# A nanobody interface with bacterial uroporphyrin-III C-methyltransferase

## The starting design

The starting design is a nanobody that lays its CDR2 along the N-terminal strand of a bacterial uroporphyrin-III C-methyltransferase, while CDR1 and CDR3 gather around the end of a nearby helix. All structures and effects on binding described here are computed, not measured. Residues are numbered sequentially along each chain, without an antibody numbering scheme.

Target sequence: MGTLSLKRAYVPPDPNDGIRLLIDRLWPRGVSRSEAAIDCWMKEIAPSVPLRKWFGHDPARFAEFSERYREELDENPEAVAQLCDMVRQHDVTLVYAARDPHINHARVLAEYLAEHECSPNATT

Starting nanobody: QLQLVESGGGLVQAGGSMRLSCAASGTFSIFAMGWHRQAPGKQRELVAKIADDLILIDDSVKGRFTISRDNTKNTVYLQMNSLKVEDTAVYYCAANLLPGSREAYWGQGTQVTVSS

Structure prediction before any mutation:
């Protein structure tokens, strides 16, 4: 069982971050690739472009954004399973660029993983 | 019908430690348990959550707080070390019975006050 955390891309990497996964569709502006210590860039798990643009980081839309992003995750089981496999085996930090640490897609993704069984049910 | 009872809060000096406990009543099988906190004038925020196959922890407390769970007693614990004045808040226990459900059951909260 691993530990999952969230960290803004603009906060320096820490050895205790474990595996650092960038979950934005675009690389964070102004962040050096060599210094970011990103182990994997998982673009495919980010919210769709239309959803991200509609949300626009508007706090009033966050509840609906959360529902719609969870629906997108429900329809993306391959990406979710890959992330679940990493979290089961390693400490993982989800890296994101959004300014608000509480109103962003990384928060929704982390809660989604904590709300769902990450184990495949087909082998047991 | 599920009731969550927090204990262990109180007053502590900065740099000190405190352990919170939350016991769930009944014979329910509980998928996830966790802690949230609410400081005066702020929104409630997640501190840590433990489910069957992962621990979710807020970065602001990572390395200082540890969540653990005793499934035989349906009890979750929060060990809080290196406490800061900013950790002052009402701490709420929360539980989710089923995977995929966002319905959470909440305790009444316990006050943690960190003095300098």
């Amino acid at each position: 069982m691993g530990t999952l955390s969230l960290k803004r891309a603009y906060v320096p990497p820490d050895p205790n971050d474990g595996i650092r996964l960038l979950i934005d569709r675009l690389w964070p502006r102004g962040v050096s690739r060599s210094e970011a210590a990103i182990d994997c860039w998982m673009k495919e798990i980010a919210p769709s472009v239309p959803l991200r643009k509609w949300f626009g980081h508007d706090p009033a839309r966050f509840a609906e954004f959360s529902e719609r992003y969870r629906e997108e995750l429900d329809e993306n089981p391959e990406a979710v399973a890959q992330l679940c496999d990493m979290v089961r085996q390693h400490d993982v930090t989800l890296v994101y660029a959004a300014r608000d640490p509480h109103i962003n897609h990384a928060r929704v993704l982390a809660e989604y993983l904590a709300e769902h069984e990450c184990s495949p049910n087909a082998t047991t | 019908q599920l009731q969550l009872v927090e204990s262990g809060g109180g007053l502590v000096q900065a740099g000190g430690s405190m352990r919170l406990s939350c016991a769930a009543s009944g014979t329910f099988s509980i998928f996830a348990m966790g802690w949230h906190r609410q400081a005066p004038g702020k929104q409630r925020e997640l501190v840590a959550k433990i489910a069957d196959d992962l621990i979710l922890i807020d970065d602001s407390v990572k390395g200082r707080f540890t969540i653990s769970r005793d499934n035989t007693k349906n009890t979750v614990y929060l060990q809080m070390n290196s406490l800061k004045v900013e950790d002052t808040a009402v701490y709420y226990c929360a539980a989710n019975l089923l995977p995929g459900s966002r319905e959470a059951y909440w305790g009444q909260g316990t006050q943690v006050t960190v003095s300098s």

In CDR2, the backbone of I55 hydrogen-bonds to those of target G2 and L4, and I57 also pairs with L4. Binder L54 rests against target V87, L113 and A114, and binder L56 against target L4 and A110. Alongside, binder D58 forms a salt bridge with target R107, and framework K62 hydrogen-bonds to target S5 and the N16 backbone.

At the helix end, F31 of CDR1 lies across target E115, H116 and E117. In CDR3, P99 touches target E117, G100 makes a backbone hydrogen bond with target E115, and R102 forms a salt bridge with target E67. Each variant is made from, and compared with, the best design so far, called the current lead.

## The CDR2 strand and the CDR3 loop

The first variant, L56T/P99G, scores below the starting design. Threonine offers less nonpolar surface to target L4 and A110, while glycine removes the ring that touched target E117 and may loosen CDR3. The model gives no reliable binding position, and the effects of the two mutations cannot be separated.

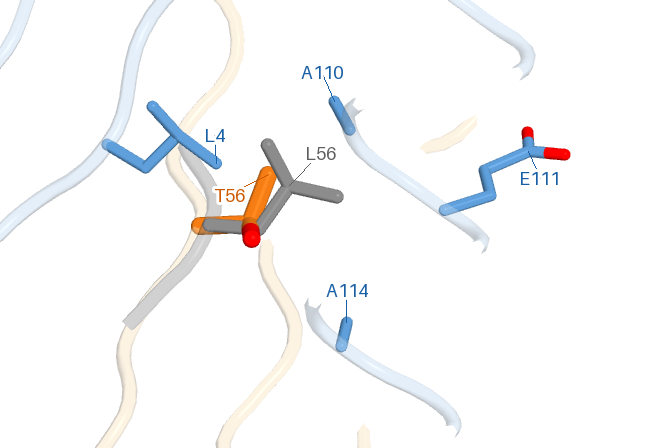
L56T is overlaid on the starting pose, with the old side chain in gray, the new one in orange and target L4, A110, E111 and A114 in blue. Here and below, any dashes link polar atoms that lie close in one sampled model; the text follows the consensus of the predictions, so the two can differ.

With N96Q in CDR3, predicted affinity falls. Binder N96 has no persistent contact with the target, and glutamine carries the same amide one methylene farther out. The variant cannot be placed with confidence, so the contacts leave this result unexplained.

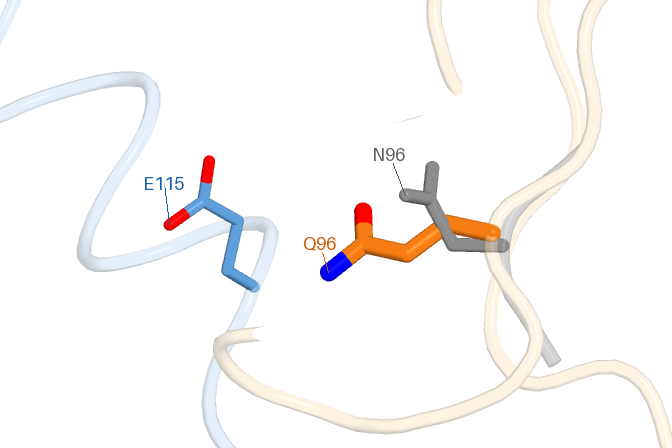
N96Q is superimposed on the starting pose beside target E115.

D52S/D58P is predicted to destabilize the complex. Binder D52 only grazes target M1, whereas D58 pairs with target R107. Proline removes that charge and restricts the backbone just beyond the paired strand. It is the likelier cause, although the mutations come together and the resulting pose is uncertain.

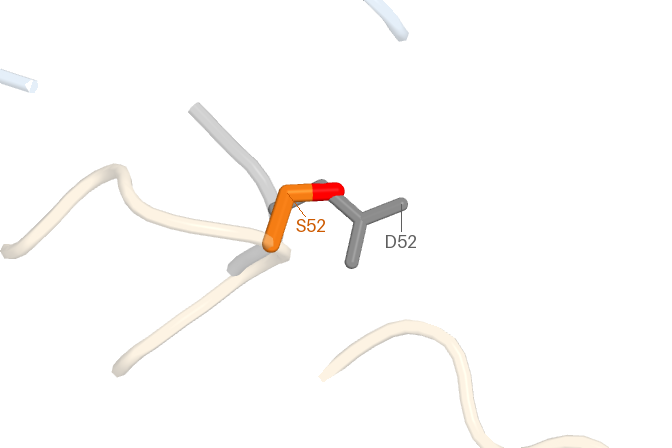
D52S is shown on the starting pose, with no target residue near enough to draw.

The modelled interface deteriorates with G100N. Binder G100 bonds to target E115 through its backbone, which asparagine could in principle also do. An added side chain may be hard to accommodate in this version of the loop, but there is no dependable pose to confirm it.

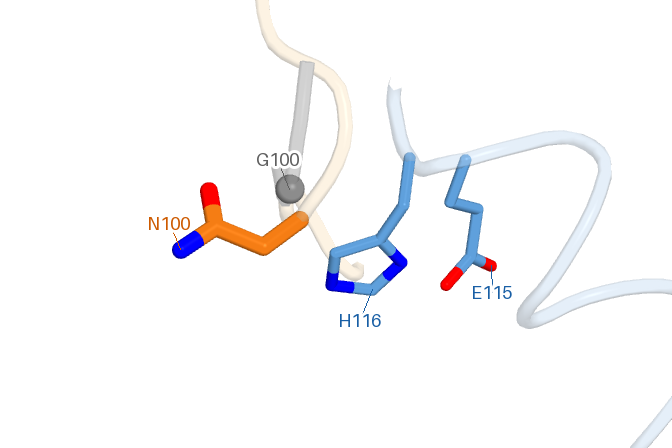
G100N is overlaid on the starting pose near target E115 and H116.

## The hydrophobic patch and its surroundings

With L54F, predicted affinity rises. Phenylalanine keeps the leucine's contacts with target V87, L113 and A114 and also reaches L4 and C118, although binder I55 loses its packing against target T3. The larger ring probably fills the nonpolar space between the target's strand and helices more completely. This variant becomes the current lead.

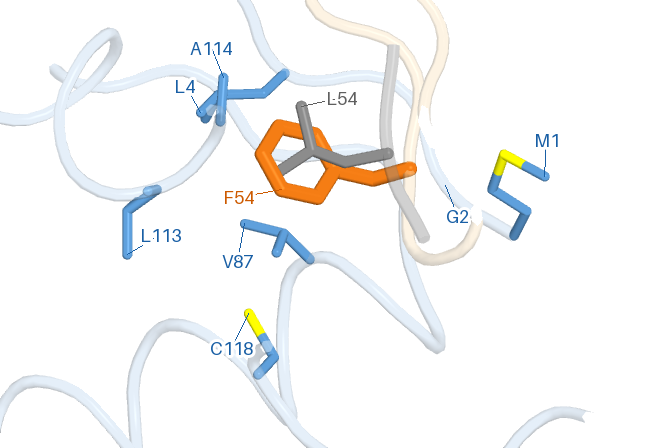
L54F is shown among target M1, G2, L4, V87, L113, A114 and C118.

F54L/L56T scores far below the current lead. It withdraws the aromatic ring and puts a small polar residue where binder L56 met target L4 and A110. No convincing pose emerges, plausibly because adjacent parts of the hydrophobic patch lose their cover together.

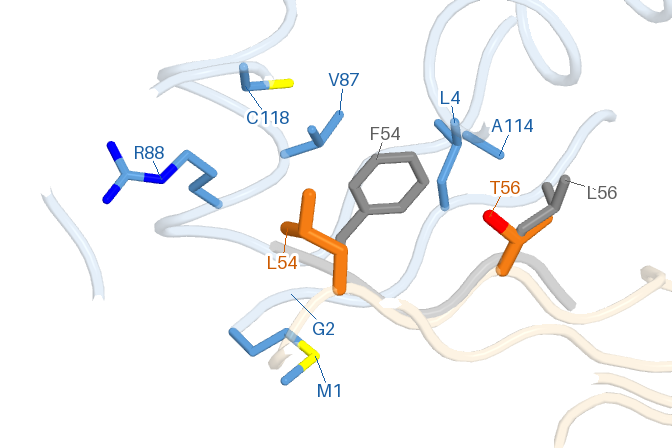
F54L/L56T is laid onto the lead's pose, near target residues including L4, V87, A114 and C118.

R102I is predicted to destabilize the complex severely. Binder R102 pairs with target E67 and packs along R70 and E115, despite sharing a positive charge with R70. Isoleucine has neither its charge nor its reach, and the variant's placement is uncertain. The salt bridge and packing seem to outweigh any repulsion.

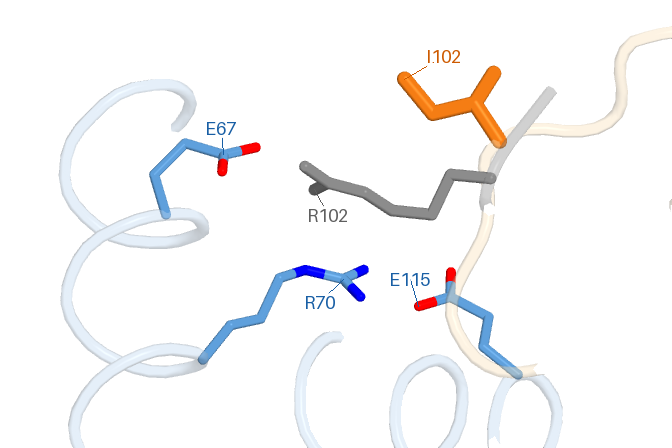
R102I is superimposed on the lead's pose with target E67, R70 and E115.

When G100N is added to the F54 lead, predicted affinity falls sharply. The model yields no settled arrangement, so the fate of the backbone bond to target E115 is unknown. Fuller packing in CDR2 is evidently not enough to accommodate this CDR3 mutation.

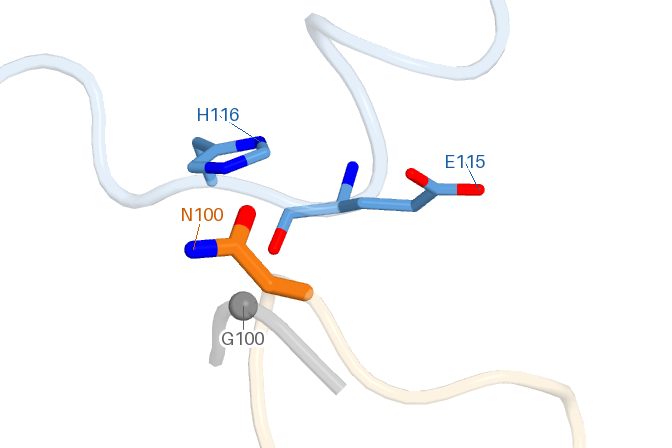
G100N is overlaid on the F54 lead beside target E115 and H116.

With L56E, the modelled interface deteriorates greatly. A carboxylate replaces the leucine that lay against target L4 and A110, and no reliable pose is found. Burying a charge is costly without a partner to replace the water around it, and these nonpolar side chains offer none, which may account for the loss.

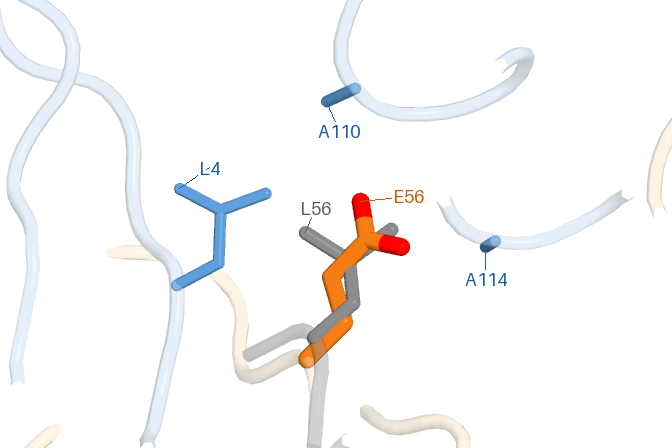
L56E is shown on the lead's pose against target L4, A110 and A114.

## The acidic end of the helix

D52R scores far above the current lead. Where aspartate only brushed target M1, arginine packs against target E117 and forms a salt bridge with it. Elsewhere, binder A51 meets target A114, and packing against target T3 passes from binder I57 to I55. A long, positive side chain appears well matched to this acidic stretch, and R52 is carried forward with F54.

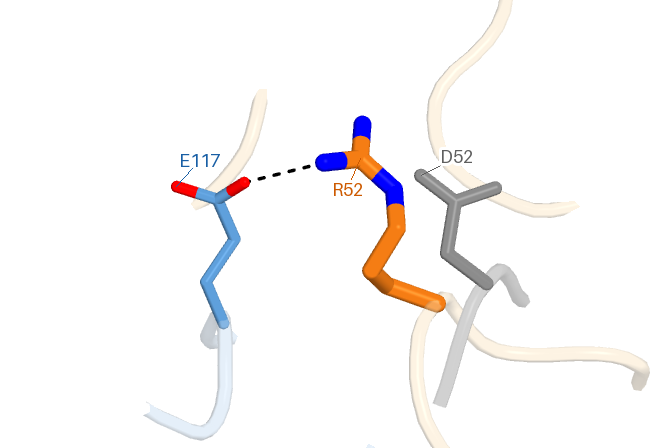
D52R is shown beside target E117.

With A51S/N96Q, predicted affinity rises sharply. Binder Q96 packs against target E115 and hydrogen-bonds to its backbone, where N96 had no lasting contact. Binder S51 only skims target M1 and A114, giving up alanine's packing on the latter, but binder K49, I50 and F54 gain contacts with target A114, M1 and C84, respectively.

The glutamine's hydrogen bond is an attractive explanation, yet N96Q alone scores below the starting design. Its value may depend on S51, R52 or F54, and neither new mutation can be credited alone. Both join the current lead.

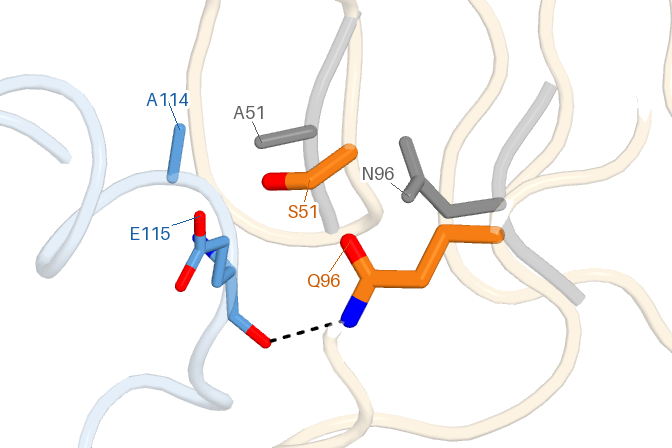
A51S/N96Q is shown with target A114 and E115.

G100N, made on this new background, leaves predicted affinity essentially unchanged. Asparagine keeps the backbone bond to target E115, packs against H116 and hydrogen-bonds to the E117 backbone. The intervening mutations seem to make it tolerable, but its added contacts bring no net gain. The lead keeps G100.

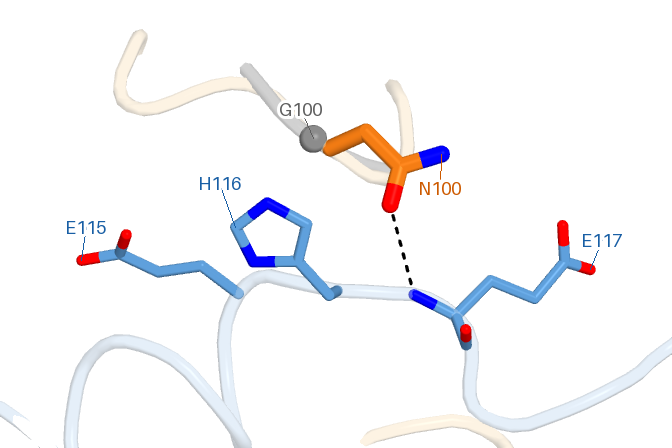
G100N is shown alongside target E115, H116 and E117.

## Side-chain shape in CDR1 and CDR2

F54V/I55L is predicted to destabilize the complex greatly. Valine is probably too small to span target L4, C84, V87, L113 and A114 as binder F54 does. Leucine also changes the branching at binder position 55, which packs against target M1 and T3 within the paired strand. The pose is unresolved, and either mutation could contribute.

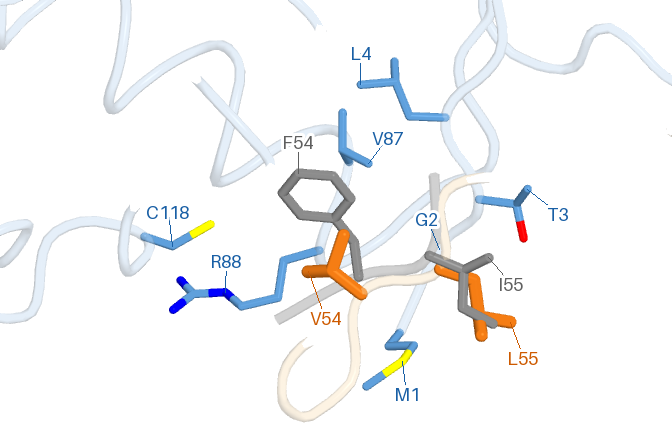
F54V/I55L is overlaid on the lead's pose among target M1, G2, T3, L4, V87, R88 and C118.

F31Y/L56I scores far below the current lead. Tyrosine adds a hydroxyl to the ring lying over target E115, H116 and E117, while isoleucine shifts a branch toward the backbone where leucine met target L4, A110 and A114. Both changes are conservative, yet no trustworthy pose results, suggesting that at least one site is sensitive to exact fit.

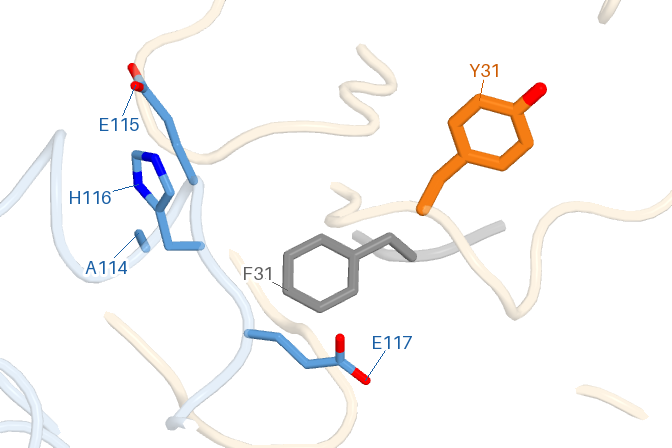
F31Y is superimposed on the lead's pose near target A114, E115, H116 and E117.

With F31A, the modelled interface deteriorates. The nanobody still takes up a defined position, but alanine does not maintain the ring's contacts with target E115, H116 and E117, and binder F54 loses touch with target C84. The ring at position 31 thus appears to cover the helix end and may also help seat CDR2.

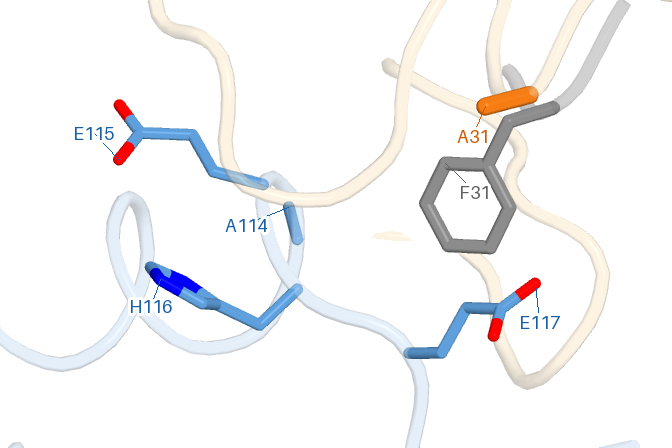
F31A is shown with target A114, E115, H116 and E117.

I57L scores about level with the current lead. Leucine preserves the packing against target T3 and the backbone pairing with L4, and its backbone gains a hydrogen bond to target S5. Binder K62 trades its own bond to S5 for a salt bridge with target D17 and a hydrogen bond to T93. These exchanges seem to balance, and I57 is retained.

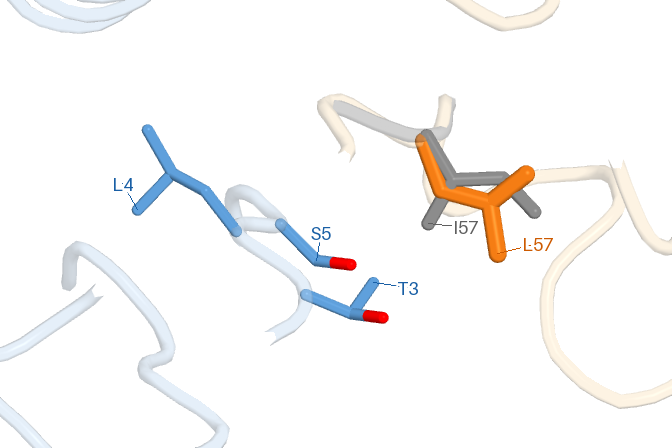
I57L is shown along target T3, L4 and S5.

With L56V, predicted affinity falls steeply. Valine is nonpolar but shorter, and probably cannot reach across target L4, A110 and A114 as leucine does. Although the variant has no well-defined pose, this single mutation suggests that hydrophobicity alone is insufficient here.

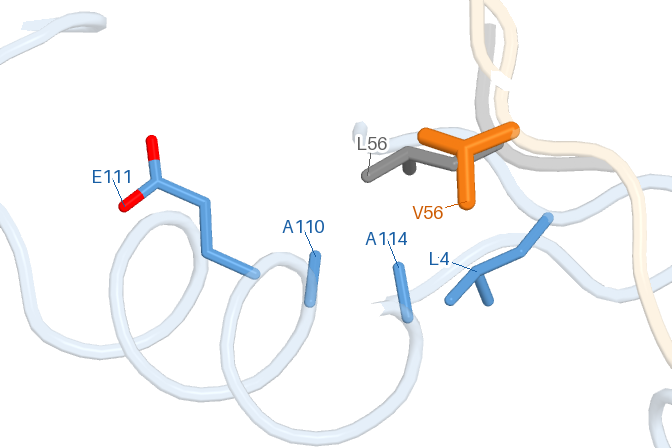
L56V is laid onto the lead's pose beside target L4, A110, E111 and A114.

I55Y/D58R is predicted to destabilize the complex severely. Tyrosine brings a bulky ring to the site against target M1 and T3, while arginine replaces the acidic partner of target R107 with a like charge. Crowding and repulsion are both plausible, but the combined mutations and uncertain placement leave their shares unknown.

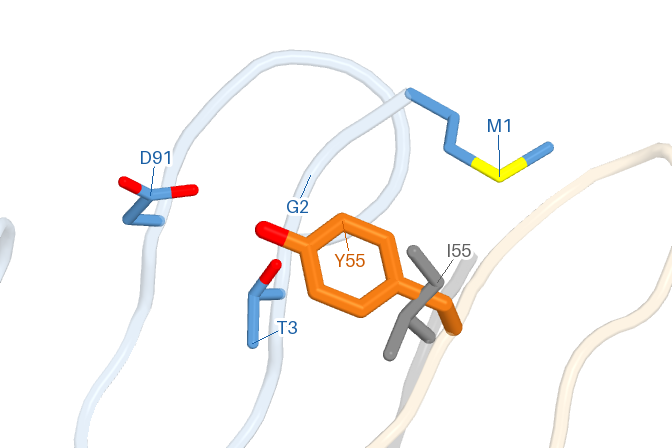
I55Y is overlaid on the lead's pose near target M1, G2, T3 and D91.

L56T on its own scores far below the current lead. Threonine resembles valine in shape and adds a hydroxyl where leucine packed against target L4, A110 and A114. The model cannot place it securely, but poor reach and polarity are likely causes. This mutation may therefore also have contributed to the losses in both earlier pairs containing it.

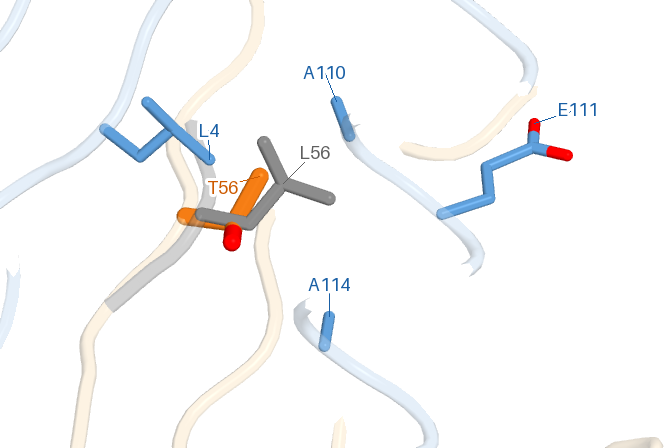
L56T is shown on the lead's pose with target L4, A110, E111 and A114.

## The interface as a whole

The best design overall carries A51S/D52R/L54F/N96Q, and its predicted affinity is far above that of the starting nanobody. Its interface is modelled with confidence.

Final nanobody: QLQLVESGGGLVQAGGSMRLSCAASGTFSIFAMGWHRQAPGKQRELVAKISRDFILIDDSVKGRFTISRDNTKNTVYLQMNSLKVEDTAVYYCAAQLLPGSREAYWGQGTQVTVSS

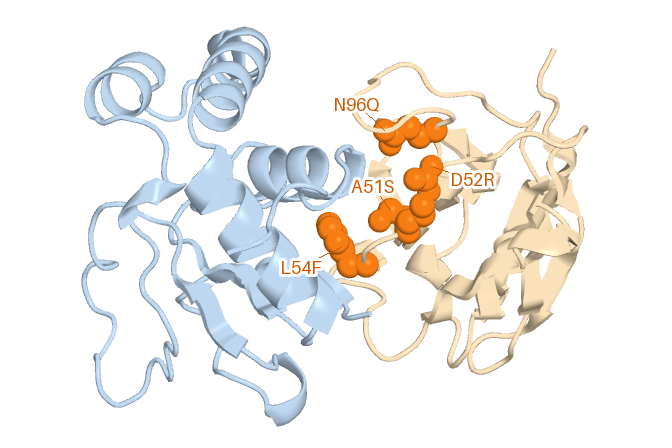
The final complex is shown with the target in pale blue, the binder in pale orange and the side chains that differ from the start as orange spheres.

The predictions favor a binder that pairs its backbone with the target's N-terminal strand through positions 55 and 57 and fills the adjacent hydrophobic patch. Among the residues tried, that means phenylalanine at binder position 54 and leucine at 56, while 57 accepts isoleucine or leucine. At the helix end, they favor phenylalanine at binder position 31, arginine at 52 facing target E117, and glutamine at 96 reaching target E115, the last in combination with S51. Binder R102 and D58 supply charge partners for target E67 and R107, although D58 is only ever changed alongside another residue.

The predictions disfavor shorter, polar or charged residues at binder position 56, removal of the ring at 31, and a nonpolar replacement for R102. Paired mutations that shrink position 54 or alter 55 or 58 also fare poorly. Glycine remains the safer choice at binder position 100, where asparagine is at best neutral despite making additional contacts.